# Fitting a nanobody to a sigma factor

A phenylalanine sits on a loop just ahead of a helix in our target, an ECF-subfamily RNA polymerase sigma-70 factor from Bacillales. A 122-residue nanobody is modelled across this ring and the helices nearby. All structures and binding effects here come from computation, not measurement.

Target sequence: MSYSTQIVELAIAGNKQAFEQLLKFESEKLYKIAFLHMRNKEDALDVLQEATYKAYTSIHQLKSPAFFSTWLVKILIRTAYKELERKKKMIQLPEETILFILESNQELDPSIDLSEALAFLNVDYRNVITL

Starting nanobody: EVQLQASGGGLVQAGGSLRLSCAASGSIFRVLGWAWYRQSPGKERELVAKSNSRSTDYADSVKGRFTISNDAAKNTVDLQMNSLKPEDTAVYYCNALVGLSPTDWLDADEVWGQGTQVTVSS

Co-folded model of the target and the binder:
Amino acid sequence: MSYSTQIVELAIAGNKQAFEQLLKFESEKLYKIAFLHMRNKEDALDVLQEATYKAYTSIHQLKSPAFFSTWLVKILIRTAYKELERKKKMIQLPEETILFILESNQELDPSIDLSEALAFLNVDYRNVITL
Amino acid sequence: EVQLQASGGGLVQAGGSLRLSCAASGSIFRVLGWAWYRQSPGKERELVAKSNSRSTDYADSVKGRFTISNDAAKNTVDLQMNSLKPEDTAVYYCNALVGLSPTDWLDADEVWGQGTQVTVSS
């Protein structure tokens, strides 16, 4: 991770800018996981937006800042599973694949064209936080 | 239900070493990650070190002096503390992310141990 637990603690205490910074650091991993489940950009962005909202409203419940990234990914995956269940689809990634993405300290592969999706995410995230 | 038990604290002179240990016990569970926190009198709790299966991370104030390591077979985590300084004096807490099912890590939950006092005299 490239951010300190102090930023996580600020977000737990209600600091909106700290929460936005955390999501910026995590957004590419979150989108990749959502896309691997949903298999299309629009559904992945919807899942990411909903998961971001849930995370923002529940981060005060996180007791250990050390586990923020895992906690956030769990919210994302549960959100994706609810949407897949609503659509009567059964897609589950292998746990090993999810843990590999979660535990990676590496940048996303630059050859993956996610730039448009990440730009849309940044806009939607800001609207959720501002409201 | 999973419980954490920390041990190994005590009094040591500056420059000395201590090794803290924390053991998880309970019904069927799997530890997904470990953390050590500390809290000095009059200060906020701070993360000292964290570990999972692929990585470790340390607070800047302890890098090079402290080493976190775990034994998955025993469900234990250790914190080796070398070159101790008076400012390392604190109550140290172990903390774990624990999966409550061998097949469903999404039900993982946070568990905290009781603190163990470390006192470093000058």

Numbering is sequential along each chain, with no antibody scheme. Each mutant is built from the current lead and compared with it.

## CDR2 and the target's Glu103

Problem: Does R54S strengthen the binder's hold on the target?

Solution: No, predicted binding stays roughly where it was. In CDR2, Arg54 forms a salt bridge with target Glu103. Serine loses the charge pair but still touches the glutamate, suggesting the bridge is dispensable.

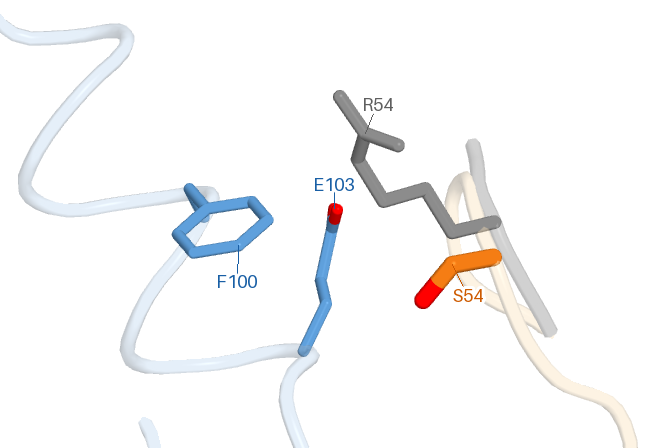
R54S beside target Phe100 and Glu103, with the old side chain gray, the new one orange and target residues blue. Throughout, dashed lines are the polar contacts of just the one model drawn; only those that persist from model to model count as bonds in the text.

Problem: Should S55L be avoided?

Solution: Yes, predicted binding drops sharply. Binder Ser55 has no steady target contact, yet with leucine there the nanobody cannot be placed reliably. The contacts don't explain why.

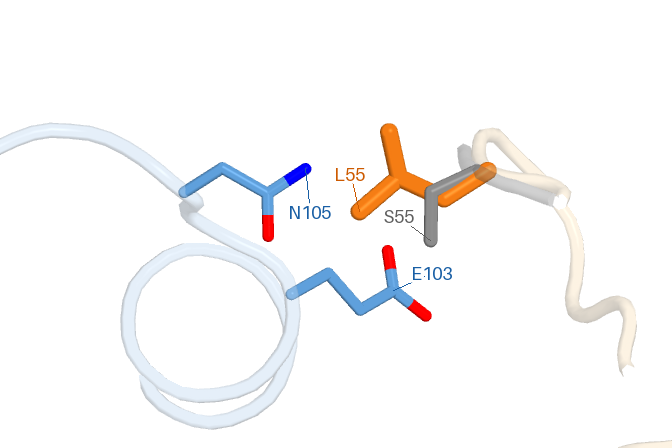
S55L overlaid on the earlier design's pose, near target Glu103 and Asn105.

## The target's loop and Glu95

Problem: Does the L97N mutant still hold on as well as before?

Solution: No, it is predicted to hold far less well. In CDR3, Leu97 rests against target Phe67, the loop's phenylalanine, and Thr70. Asparagine leaves the binding mode uncertain, probably because a polar amide is a poor partner for that ring.

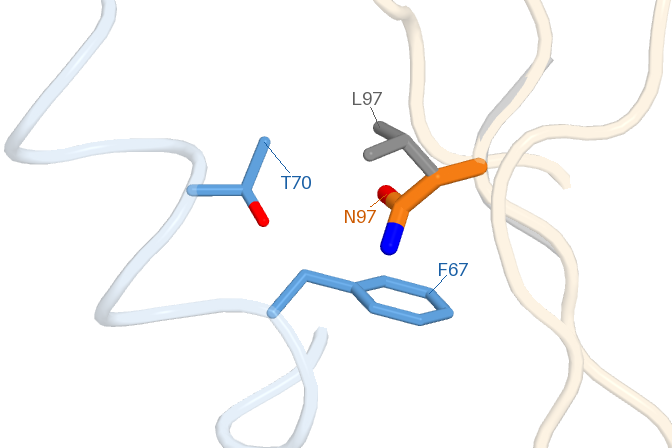
L97N overlaid on the earlier design's pose, near target Phe67 and Thr70.

Problem: Does F29Y strengthen the binder's grip?

Solution: Yes, it strengthens predicted binding and becomes the current lead. In CDR1, Phe29 has no steady partner, whereas tyrosine lies against target Glu95 and hydrogen-bonds to it, presumably through its added hydroxyl.

Other contacts shift too, so that bond may not be the whole story. Binder Arg30 and Trp105 gain target Leu99, Trp105 leaves target Lys74 and Ile77, and binder Leu106 loses its backbone hydrogen bond to target Arg78.

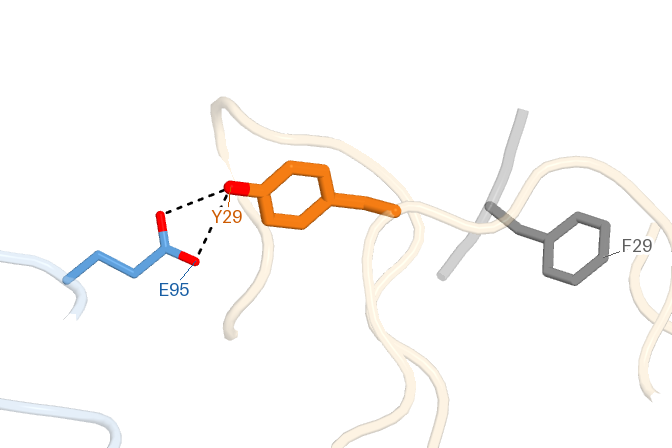
F29Y beside target Glu95.

Problem: Should E110D be avoided?

Solution: Not necessarily; it's predicted to be neutral. In CDR3, Glu110 hydrogen-bonds to the backbone of target Lys63 and Ser64. The shorter aspartate only grazes that loop, and the contacts don't reveal why this costs so little.

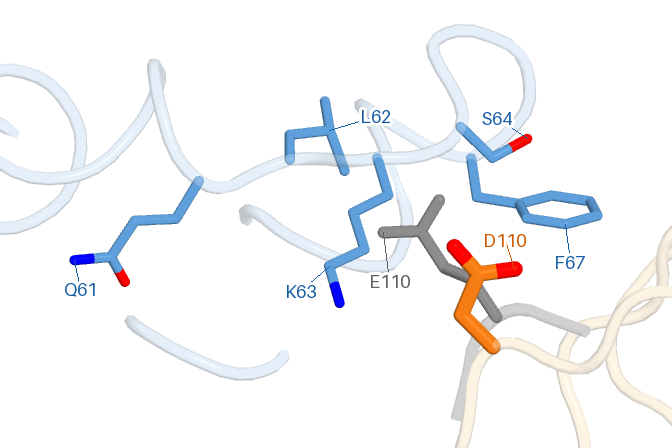
E110D beside target Lys63, Ser64 and Phe67.

## Around the target's Phe100 and Glu103

Problem: Does the R54M mutant hold on as well as the current lead?

Solution: No, its predicted hold is far weaker. Binder Arg54 now leans on target Phe100 as well as pairing with Glu103, and methionine yields no dependable arrangement of the complex. Since serine was tolerated earlier, lost charge alone is an unlikely cause; a greasy side chain may suit this spot poorly.

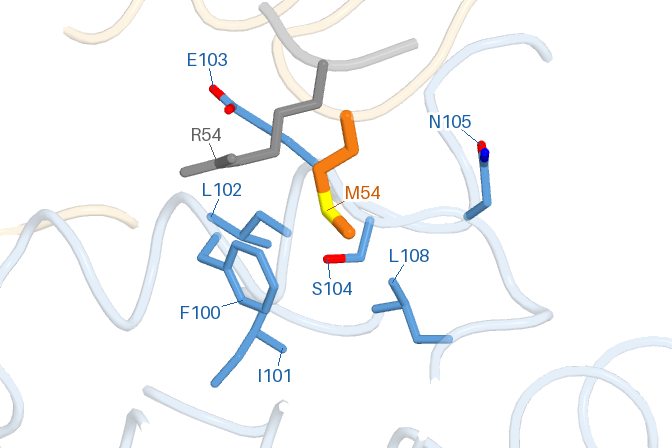
R54M overlaid on the earlier design's pose, near target Phe100 and Glu103.

Problem: Does R54K strengthen the interaction?

Solution: No, computed binding stays about level. Lysine keeps the positive charge and touches target Glu103, but loses the salt bridge and the Phe100 contact. Again, the bridge looks optional.

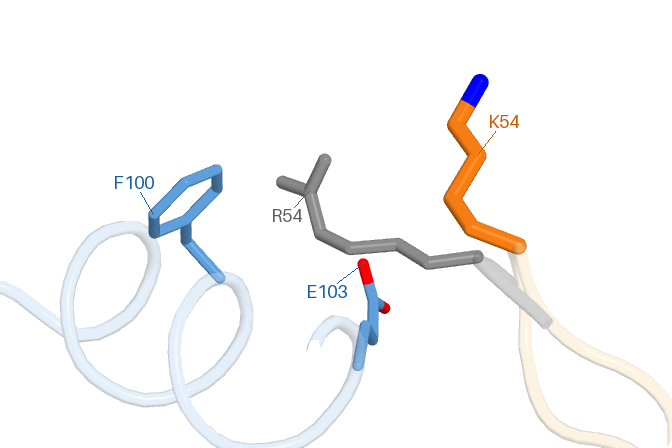
R54K beside target Phe100 and Glu103.

Problem: Should S53N be avoided?

Solution: No, it boosts predicted binding, and the swap is carried forward. In CDR2, Ser53 already hydrogen-bonds to target Glu103. Asparagine does so too and also nestles against the glutamate, so its larger polar group probably gives a closer fit.

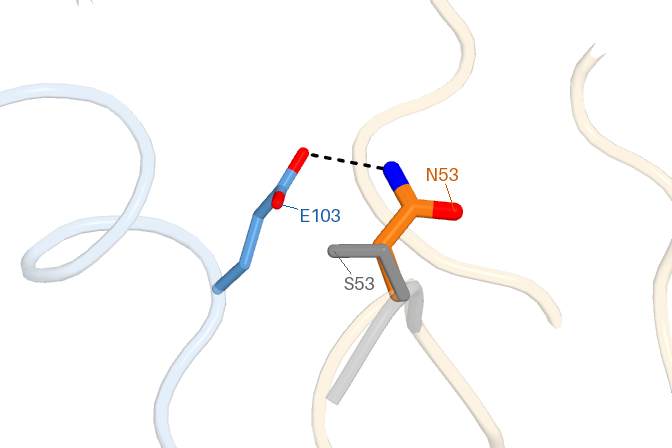
S53N beside target Glu103.

## Along CDR3

Problem: Does the N95P mutant still hold on as well as before?

Solution: No, it is predicted to hold less well. Binder Asn95 hydrogen-bonds to target Ser64 and sits against Phe67. Proline has no polar side chain for that bond and only brushes the ring. Binder Tyr37 and Trp112 also lose contacts with target Pro65 and Ser64, respectively, and new contacts nearby apparently don't compensate.

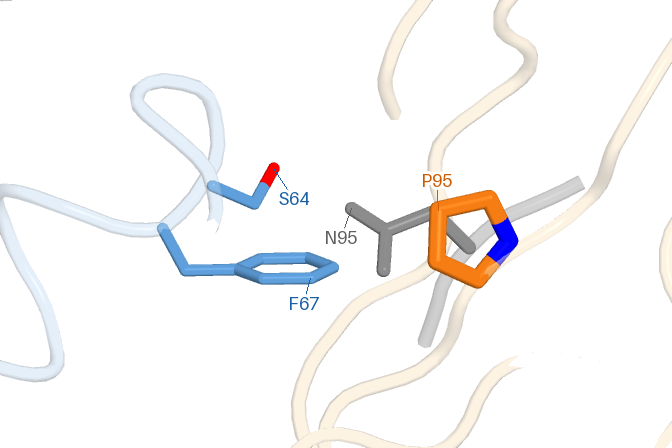
N95P beside target Ser64 and Phe67.

Problem: Does W105L strengthen the binder's hold?

Solution: Yes, modelled binding strengthens, making this mutant the current lead. Binder Trp105 touches target Glu95 and Leu99. Leucine keeps both and adds Ile98, suggesting that a smaller, branched side chain fits this helix better than a broad ring.

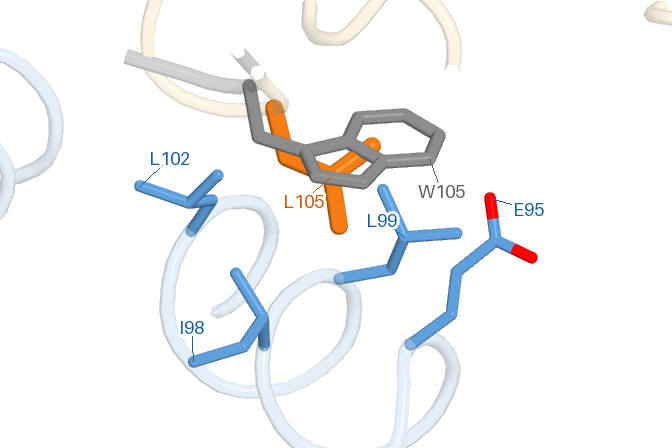
W105L beside target Glu95, Ile98, Leu99 and Leu102.

Problem: Should E110D be avoided in this new background?

Solution: Not necessarily; the prediction is again neutral. Aspartate keeps contact with target Lys63 and the hydrogen bond to Ser64's backbone, but loses Leu62 and the bond to Lys63's backbone. Glutamate's extra reach seems unnecessary, though it stays in the current lead.

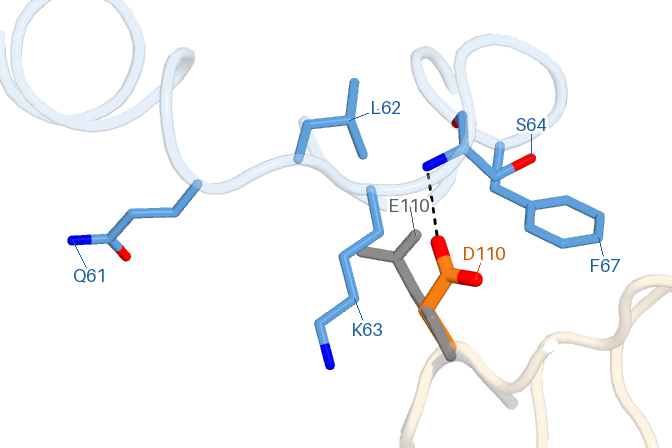
E110D beside target Leu62, Lys63 and Ser64.

## The helix carrying target Leu99

Problem: Does the L32Y mutant hold on as well as the current lead?

Solution: No, its computed hold is weaker. In CDR1, Leu32 only skims target Leu99 and Glu103. Tyrosine hydrogen-bonds to target Glu95 and presses against it and Leu99.

Meanwhile, binder Arg30 trades its Leu99 contact and Glu103 salt bridge for bridges to target Glu95 and Glu96, and binder Ala35 loses target Phe67. This rearrangement may cost more than tyrosine gains.

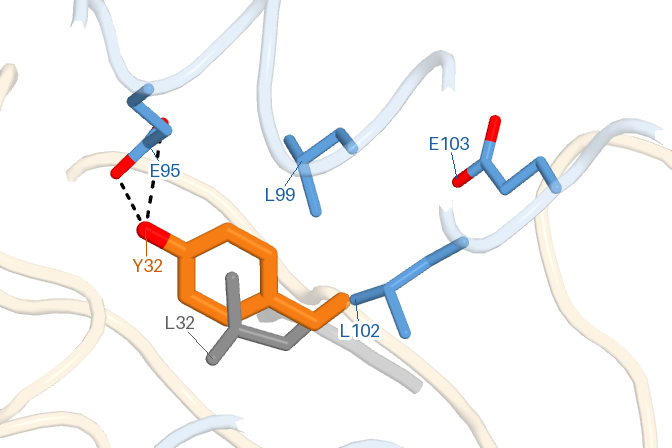
L32Y beside target Glu95, Leu99 and Glu103.

Problem: Does G99L strengthen the interaction?

Solution: No, predicted binding hardly moves. The binder's Gly99, in CDR3, has no steady contact, and leucine scarcely reaches the target's own Leu99. Binder Leu32 and Arg54 gain target Leu102 and Ser104, respectively, while binder Leu105 loses target Leu99. These changes may cancel out.

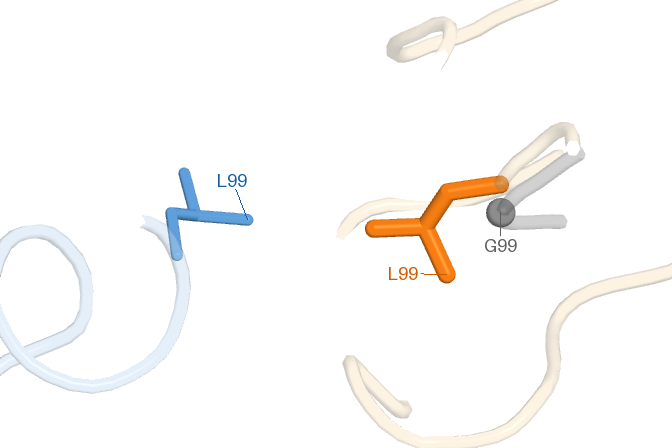
The binder's G99L swap beside target Leu99.

Problem: Should R54E be avoided?

Solution: Yes, predicted binding drops. Arginine's salt bridge and packing give way to glancing contact with target Phe100 and Glu103. Repulsion between the two glutamates would explain why this swap hurts where serine and lysine don't.

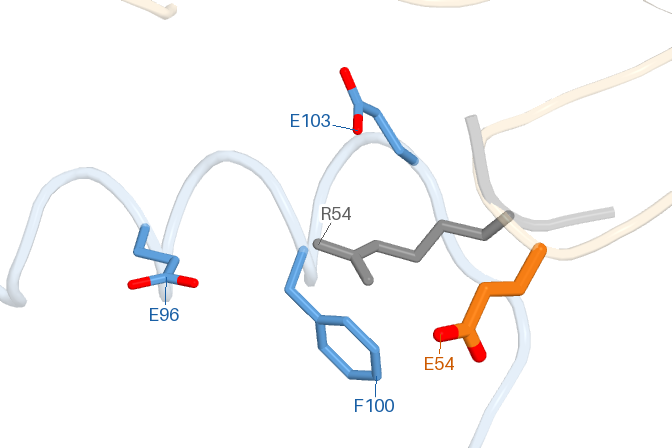
R54E beside target Glu96, Phe100 and Glu103.

Problem: Does the N52R mutant still hold on as well as before?

Solution: No, it is expected to hold far less well. In CDR2, Asn52 tucks against target Glu103 and hydrogen-bonds to its backbone. With arginine, no convincing binding geometry emerges. It may simply be too long, however attractive its charge looks.

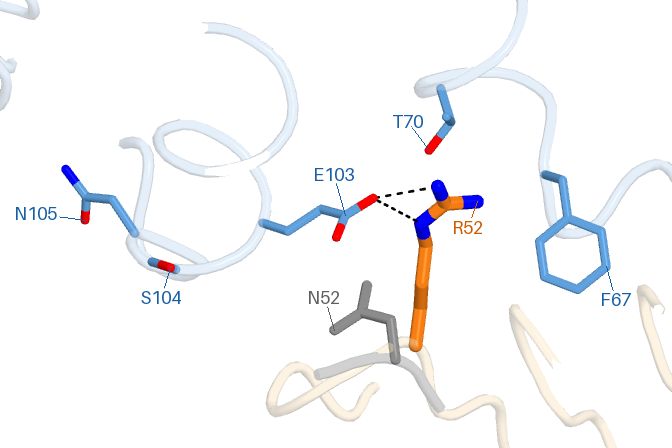
N52R overlaid on the earlier design's pose, near target Phe67, Thr70 and Glu103.

## Beside the target's Arg78

Problem: Does D104E strengthen the binder's grip?

Solution: No, predicted binding gets weaker. In CDR3, Asp104 just brushes target Arg78, while the longer glutamate finds no steady partner. Binder Leu105 also loses target Ile98, which may outweigh the contacts gained elsewhere.

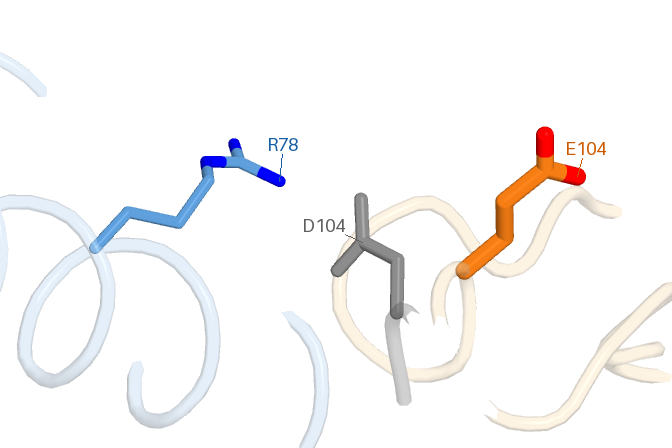
D104E beside target Arg78.

## The whole interface

The best design is F29Y/S53N/W105L. Its modelled interface is confident, and it is predicted to bind far better than the starting nanobody.

Final sequence: EVQLQASGGGLVQAGGSLRLSCAASGSIYRVLGWAWYRQSPGKERELVAKSNNRSTDYADSVKGRFTISNDAAKNTVDLQMNSLKPEDTAVYYCNALVGLSPTDLLDADEVWGQGTQVTVSS

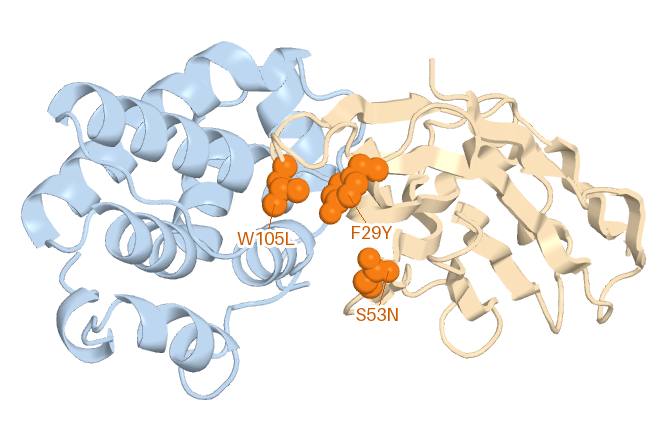
The final complex, with the target pale blue, the binder pale orange and the F29Y/S53N/W105L side chains as orange spheres.

At the target's Ser64–Phe67 loop, the predictions favor hydrophobic Leu97 and hydrogen-bonding Asn95 on the binder, backed by untested framework contacts from Tyr37, Leu47 and Trp112. Binder position 110 accepts either acidic residue.

Along the helices, they favor binder Tyr29 for its hydrogen bond to target Glu95, and compact Leu105 against target Ile98 and Leu99. Its untested neighbor Leu106 spans target Lys74 to Tyr81. Around target Glu103, they favor asparagines at binder positions 52 and 53, with arginine, lysine or serine at 54.

On the binder, the predictions argue against methionine or glutamate at 54, arginine at 52, leucine at 55, proline at 95 and asparagine at 97. They also discourage tyrosine at 32 and glutamate at 104, where a larger side chain comes with lost contacts nearby.